Interviewer: How does a nanobody grip a surface where exposed backbone and greasy side chains lie among charges of both signs? The target is a cupin from Glaciimonas sp. PCH181, possibly just one domain of the protein.

The target sequence is: MEREEFANILLNEGFAEGIVVDKESNGFLDSHVHPFEAKALILSGELSLRVGDTEQLYQPGQVFHLPANTLHSERYGSVGVSYLVGRK

The starting nanobody is: QVQLQESGGGLVQPGGSLRLSCAASGSIFSKLEMGWYRQPPGKQREWVATIFSNGIIFYADSVKGRFAISRDNAKNTVYLQMNDLKPEDTAVYYCNAANSRGESWGQGTQVTVSS

A model of the two together, with the target as the first chain:
């Protein structure tokens, strides 16, 4: 999915304006929750998202979606990850 | 890029209050998503509160009802009013700002809650 198309999806679905987040190479964010919903487009690098017993890898052009209050952890690839995320 | 400077940390007794401030420069403040994170001793940095560019506010469950985030666009400043402080609130508190070009972090301010 292209960045402009994704930004329009965020707008149409009532997300706040998208922000870019960068994460360090080989980083790990331990299990946590947040009350906002998140939808993110991977711009570069890789992100592995673990929800319960499911772990899924996301690469550039792919989108992940986290419903509000979903327990998850994040692991970043060898070059880190950059993603455009909308939150509501 | 966006430059951030936190202030207002210190030593306080349990049940006390502190107000943190974070001044931002180098970008259009009204378009920034602003937030507070904290790093307790020996733990990973954790999210505390966020105020979106459209004014929507979210809190972590551990601080809801005790902390209040606000922003003053005229002063390019975000605040964290911390009430009913507990020993577990002891941490370095970091200001975060983000927009469509990336995010920035402050250097942090120490908050210590001890009897």
């Amino acid at each position: 999915m292209e960045r402009e198309e994704f930004a329009n999806i965020l707008l149409n679905e009532g997300f706040a304006e998208g922000i870019v987040v960068d994460k360090e190479s080989n980083g790990f964010l331990d299990s946590h929750v947040h009350p906002f919903e998140a939808k993110a487009l991977i711009l570069s690098g890789e992100l592995s998202l673990r929800v319960g017993d499911t772990e899924q890898l996301y690469q550039p052009g792919q989108v992940f979606h986290l419903p509000a209050n979903t327990l998850h952890s994040e692991r970043y690839g060898s070059v880190g990850v950059s993603y455009l995320v909308g939150r509501k | 890029q966006v430059q951030l400077q936190e202030s207002g940390g210190g030593l306080v007794q349990p049940g006390g209050s502190l107000r943190l401030s974070c001044a931002a420069s180098g970008s259009i403040f009204s378009k920034l998503e602003m937030g507070w994170y904290r790093q307790p001793p020996g733990k990973q940095r954790e999210w505390v509160a966020t105020i979106f560019s459209n004014g929507i506010i979210f809190y972590a469950d551990s601080v809801k009802g005790r902390f209040a985030i606000s922003r003053d666009n005229a002063k390019n400043t975000v605040y964290l009013q911390m009430n009913d402080l507990k020993p577990e609130d002891t941490a370095v508190y970091y200001c975060n700002a983000a927009n469509s070009r990336g995010e920035s972090w402050g250097q942090g301010t120490q908050v210590t809650v001890s009897s």

Designer: It has to pay for stripping water from each polar group it covers, while fitting the nonpolar ones closely. Every structure and binding outcome here is a computed prediction, not a measurement. Numbering runs sequentially along each chain, without an antibody scheme.

In the starting model, the binder's Trp47 and Phe58 rest against the target's Pro35 and Phe36. Its CDR3 lies along the target strand from Ile19 to Val21, and framework Gln44 hydrogen-bonds to the backbone of target Phe28 and Asp30.

Interviewer: With that as the incumbent, what about E33F in CDR1 together with F58H in CDR2?

Designer: The pair is predicted to be strongly deleterious. Glu33 lies against target Ile19 and forms a salt bridge with Arg87, while Phe58 meets target Pro35, Phe36 and Lys88. The variant has no reliable pose, and the effects of its mutations can't be separated.

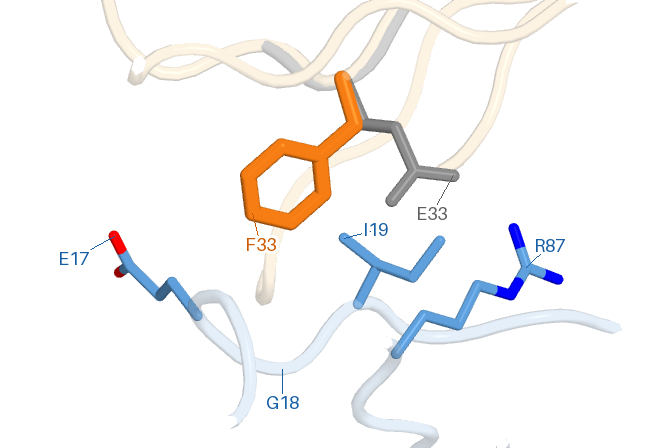
E33F is overlaid on the earlier pose near target Glu17, Ile19 and Arg87, with the old side chain gray, the new one orange and target residues blue. Throughout, dashed lines are the polar contacts of just the one model drawn; the discussion ignores those that don't recur across predictions.

Interviewer: How does Y59R in CDR2 fare?

Designer: It is predicted to be very deleterious. Tyr59 only grazes target Pro35, yet with arginine the model finds no convincing placement. The contacts don't explain so large an effect.

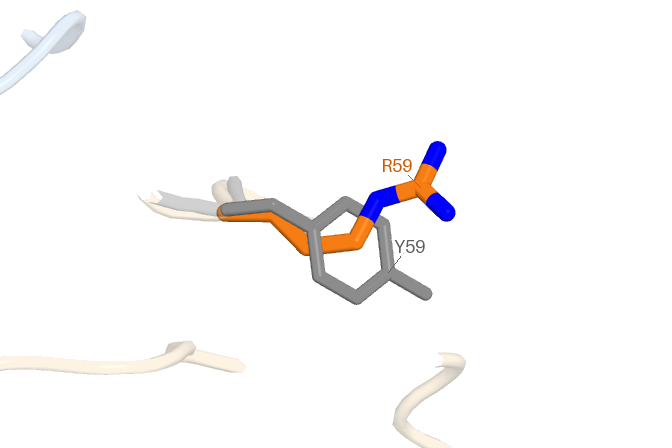
Y59R is overlaid on the earlier pose, with no target residue close enough to draw.

Interviewer: And F52E, in the same loop?

Designer: That is predicted to be deleterious. The Phe52 ring sits against target Ala16 and Arg87. Glutamate could in principle pair with the arginine, but no dependable pose emerges, which suggests that the broad nonpolar surface matters more.

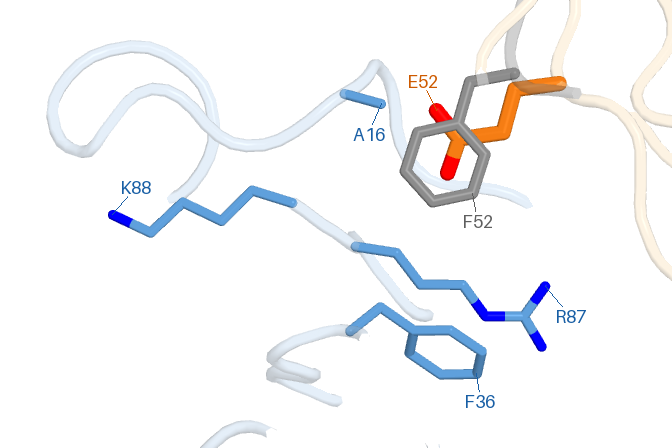
F52E is shown with target Ala16, Phe36, Arg87 and Lys88.

Interviewer: What does F58G do?

Designer: This mutation is also predicted to be deleterious. Glycine leaves no side chain to cover target Pro35, Phe36 and Lys88, and the pose becomes uncertain. Lost packing is a plausible cause.

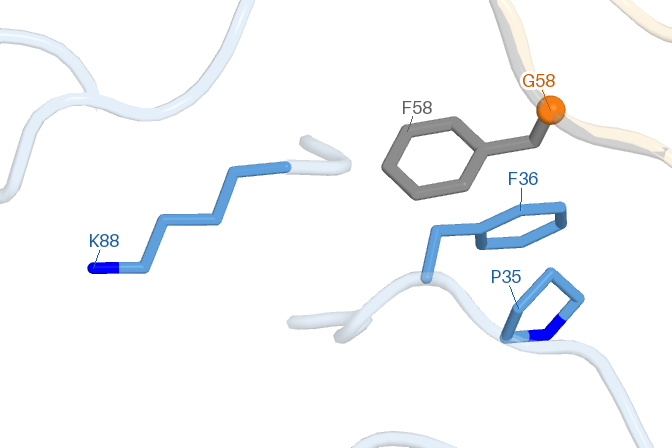
F58G is overlaid on the earlier pose beside target Pro35, Phe36 and Lys88.

Interviewer: Suppose F52M is combined with Y59R.

Designer: The combination is predicted to be strongly deleterious, with no trustworthy pose. Methionine replaces the rigid ring facing target Ala16 and Arg87 with a flexible chain. But Y59R does badly by itself, so this says little about methionine.

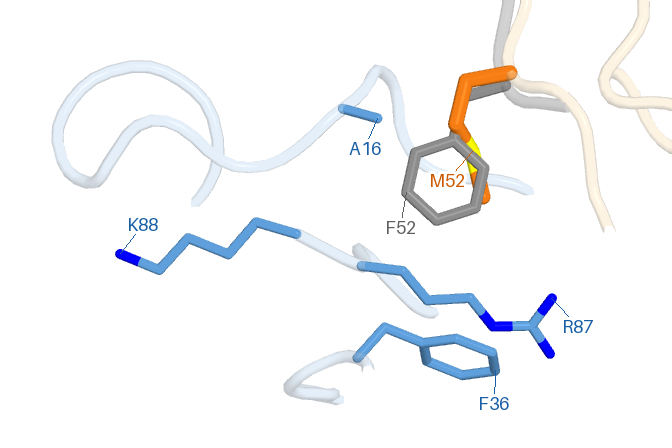
F52M is overlaid on the earlier pose near target Ala16, Phe36, Arg87 and Lys88.

Interviewer: What about F58L?

Designer: Leucine is predicted to be severely deleterious. It is hydrophobic, yet gives no settled pose. I infer that the patch around target Phe36 prefers phenylalanine's flat ring, though the contacts don't say why leucine fares worse than glycine.

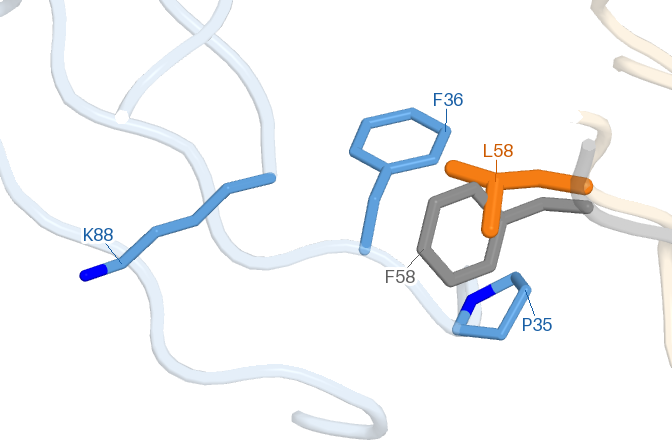
F58L is shown with target Pro35, Phe36 and Lys88.

Interviewer: How does N99F in CDR3 turn out?

Designer: It is predicted to be highly deleterious. Asn99 makes a backbone-to-backbone hydrogen bond with target Val20. Phenylalanine has the same backbone atoms, but the complex is no longer placed reliably. Perhaps its bulk disturbs the loop shape that presents them.

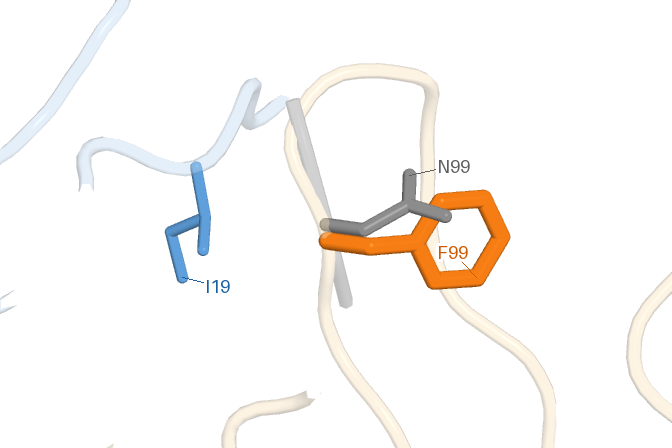
N99F is shown beside target Ile19.

Interviewer: And I56R in CDR2?

Designer: This one is predicted to be beneficial, and it becomes the incumbent. Ile56 has no consistent contact, and Arg56 merely brushes target Lys88, while the binder's Trp47 loses contact with target His34. Arginine may suit a watery rim better than isoleucine, but these contacts don't account for the gain.

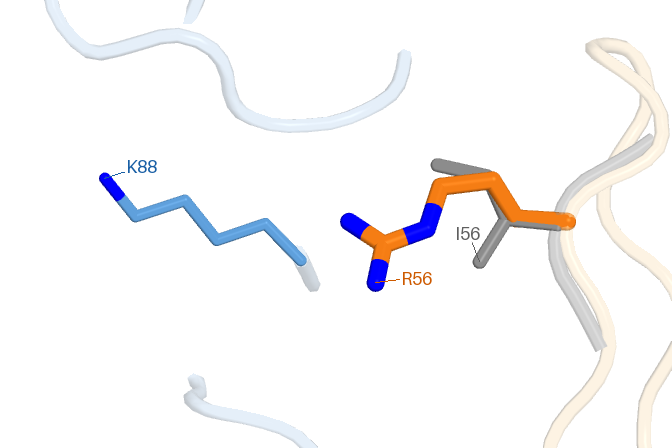
I56R is shown beside target Lys88.

Interviewer: On that background, what happens with E33V and the CDR3 mutation A98D?

Designer: Together they are predicted to be strongly deleterious, leaving the pose unresolved. Both original residues touch target Ile19. Valine gives up the salt bridge to target Arg87, and aspartate brings a charge to a nonpolar contact. Either could be responsible.

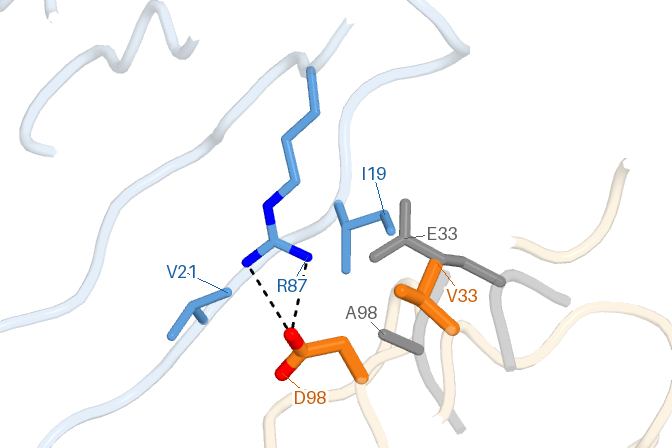
A98D and E33V are shown with target Ile19, Val21 and Arg87.

Interviewer: What about E33A alone?

Designer: It is predicted to be strongly beneficial, and joins Arg56 in the incumbent. The salt bridge goes, and Ala33 only skims target Glu17 and Ile19. Around it, the binder's Thr50 gains a hydrogen bond to target Arg87, Phe52 moves from Arg87 onto Glu17 and Ile19, and Phe58 loses Pro35.

My reading is that a small, neutral residue lets its neighbours settle and removes an acid from near target Glu17. A salt bridge need not be worth the space it takes.

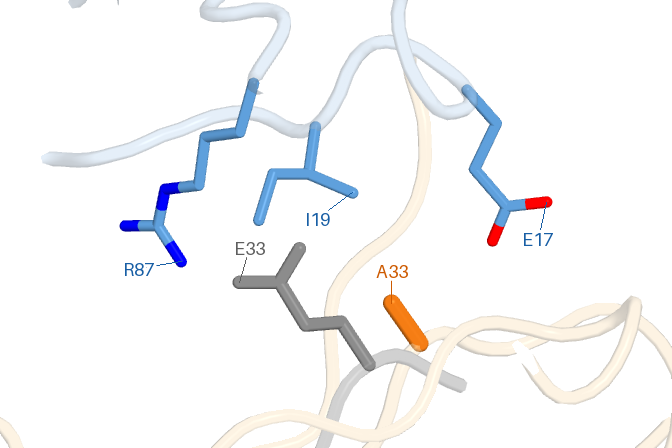
E33A is shown with target Glu17, Ile19 and Arg87.

Interviewer: How do A98M and R101D do in CDR3?

Designer: They are predicted to be very deleterious. Ala98 fits against target Ile19, and Arg101 sits near the like charge of target Arg3. Reversing that charge looks attractive, but no credible pose results. Methionine may crowd Ile19, though neither mutation is tested alone.

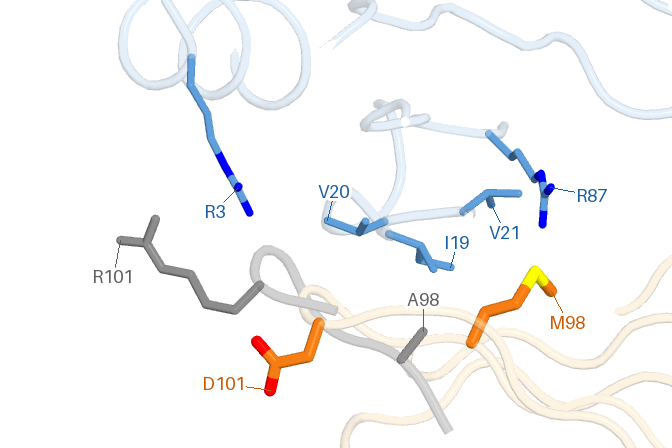
A98M and R101D are shown with target Arg3, Ile19, Val20, Val21 and Arg87.

Interviewer: And S100Y with R101Y?

Designer: That pair is predicted to be beneficial, so both enter the incumbent. Tyr100 keeps serine's backbone hydrogen bond to target Arg3, adds side-chain hydrogen bonding to it, and nestles against Arg3 and Leu84. Tyr101 lightly touches target Arg3 and Val20, without the former clash of charges. Added packing and relieved repulsion could each contribute.

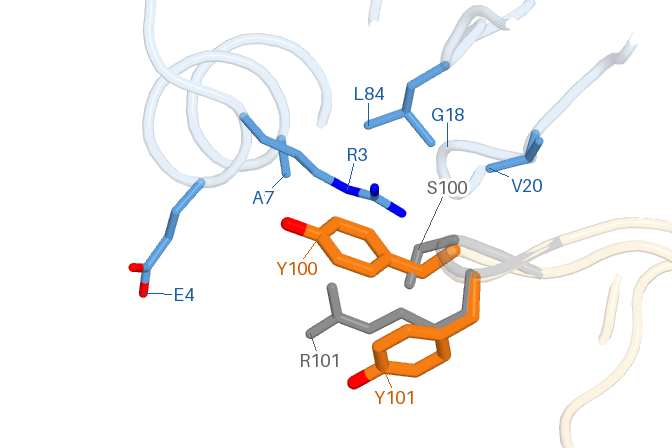
S100Y and R101Y are shown with target residues including Arg3, Val20 and Leu84.

Interviewer: What comes of S53R in CDR2 with G102E in CDR3?

Designer: This design is predicted to be strongly deleterious. In the incumbent, Ser53 hydrogen-bonds to target Glu17 through both backbone and side chain, and Gly102 just reaches target Val20. The pose shifts, and neither replacement holds a lasting contact. Arginine complements Glu17 in charge, but the larger residues may not fit the original arrangement.

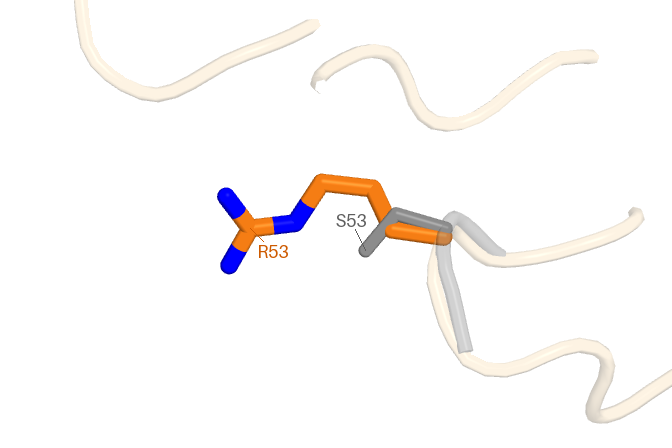
S53R is shown with the old binder overlaid on the new pose, and no target residue close enough to draw.

Interviewer: What about A33R with F52K?

Designer: Those mutations are predicted to be severely deleterious, and the model can't place the binder with confidence. Ala33 and Phe52 both border target Glu17 and Ile19, with the ring also covering Ala16. Long cationic chains might crowd that patch or repel nearby Arg87, but their shares are unknown.

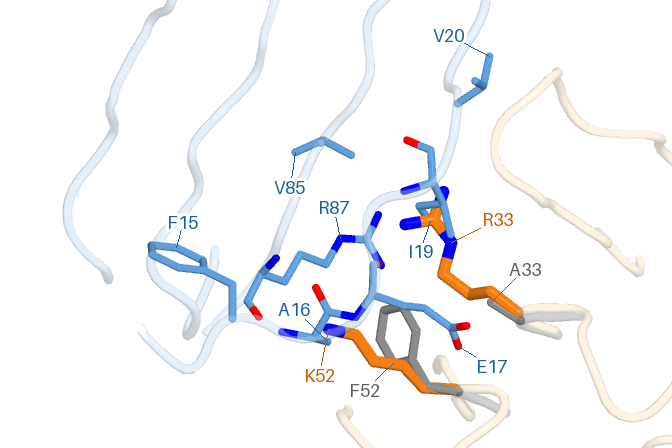
F52K and A33R are overlaid on the earlier pose among target residues including Ala16, Glu17, Ile19 and Arg87.

Interviewer: How does F52E fare on this incumbent, paired with E103D in CDR3?

Designer: The result is predicted to be strongly deleterious. Glu52 forms a salt bridge with target Arg87, but the ring's packing disappears, as do the hydrogen bonds from the binder's Thr50 and Ser53. The shorter Asp103 loses glutamate's contact with target Val21 and its hydrogen bond to the Asp22 backbone, yet stays near Asp22's negative charge. Both changes may cost something, and F52E is already unfavorable alone on the starting design.

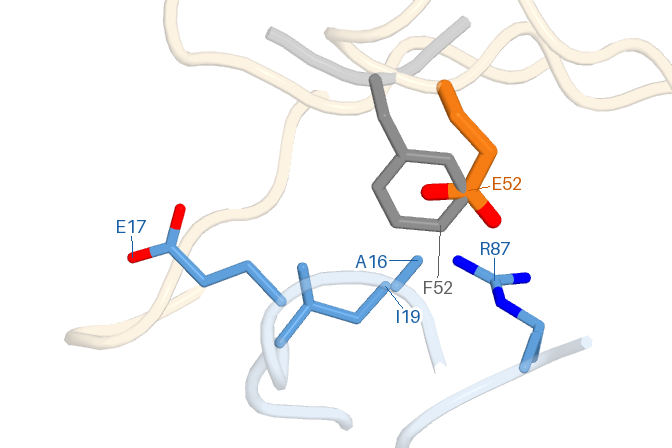
F52E is shown with target Ala16, Glu17, Ile19 and Arg87.

Interviewer: And T50N with R56Q, both in CDR2?

Designer: They are predicted to be highly deleterious. Asn50 retains a hydrogen bond to target Arg87, and the binder's Ala33 sits closer against target Ile19. However, Arg56 hydrogen-bonds to the backbone of target Gly14 in the incumbent, whereas Gln56 only brushes Ala16, Arg87 and Lys88. Losing that reach may matter, though the mutations aren't separated.

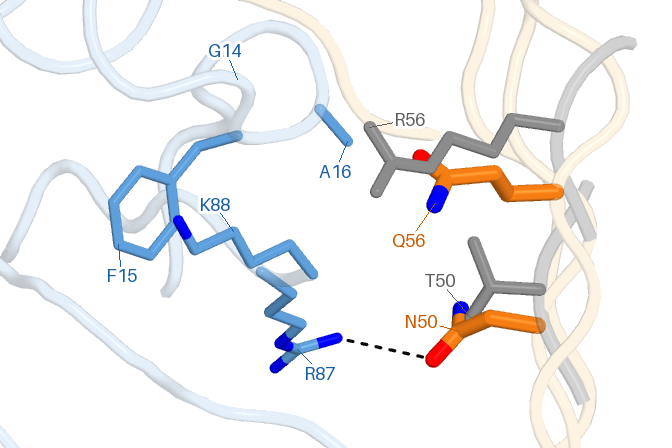
R56Q and T50N are shown with target Gly14, Phe15, Ala16, Arg87 and Lys88.

Interviewer: Which design is best overall?

Designer: The one carrying E33A, I56R, S100Y and R101Y. It is predicted to be a large improvement on the start, with a confidently modelled interface.

Its sequence is: QVQLQESGGGLVQPGGSLRLSCAASGSIFSKLAMGWYRQPPGKQREWVATIFSNGRIFYADSVKGRFAISRDNAKNTVYLQMNDLKPEDTAVYYCNAANYYGESWGQGTQVTVSS

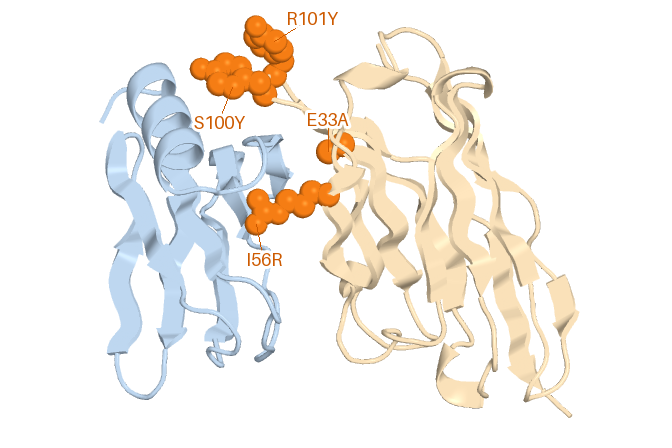
The final complex shows the target in pale blue, the binder in pale orange and the side chains that differ from the start as orange spheres.

Interviewer: So what does this target want from a binder?

Designer: The predictions favor aromatic rings over its nonpolar patches: binder Phe52 on target Ala16, Glu17 and Ile19, Trp47 and Phe58 around Phe36, and Tyr100 against Arg3 and Leu84. Beside target Ile19 they favor small residues, with alanine at binder position 33 and probably at 98.

They also favor keeping the hydrogen bonds. Binder Thr50 meets target Arg87, Ser53 meets Glu17, and Gln44, Arg56, Asn99 and Glu103 engage the target's backbone. A neutral residue at 101 may help near target Arg3.

The predictions argue against replacing the rings at 52 and 58, putting phenylalanine at 99, or placing arginine at 59. They also caution against adding a charge merely because an opposite one lies nearby, since fit appears to count for more on this surface.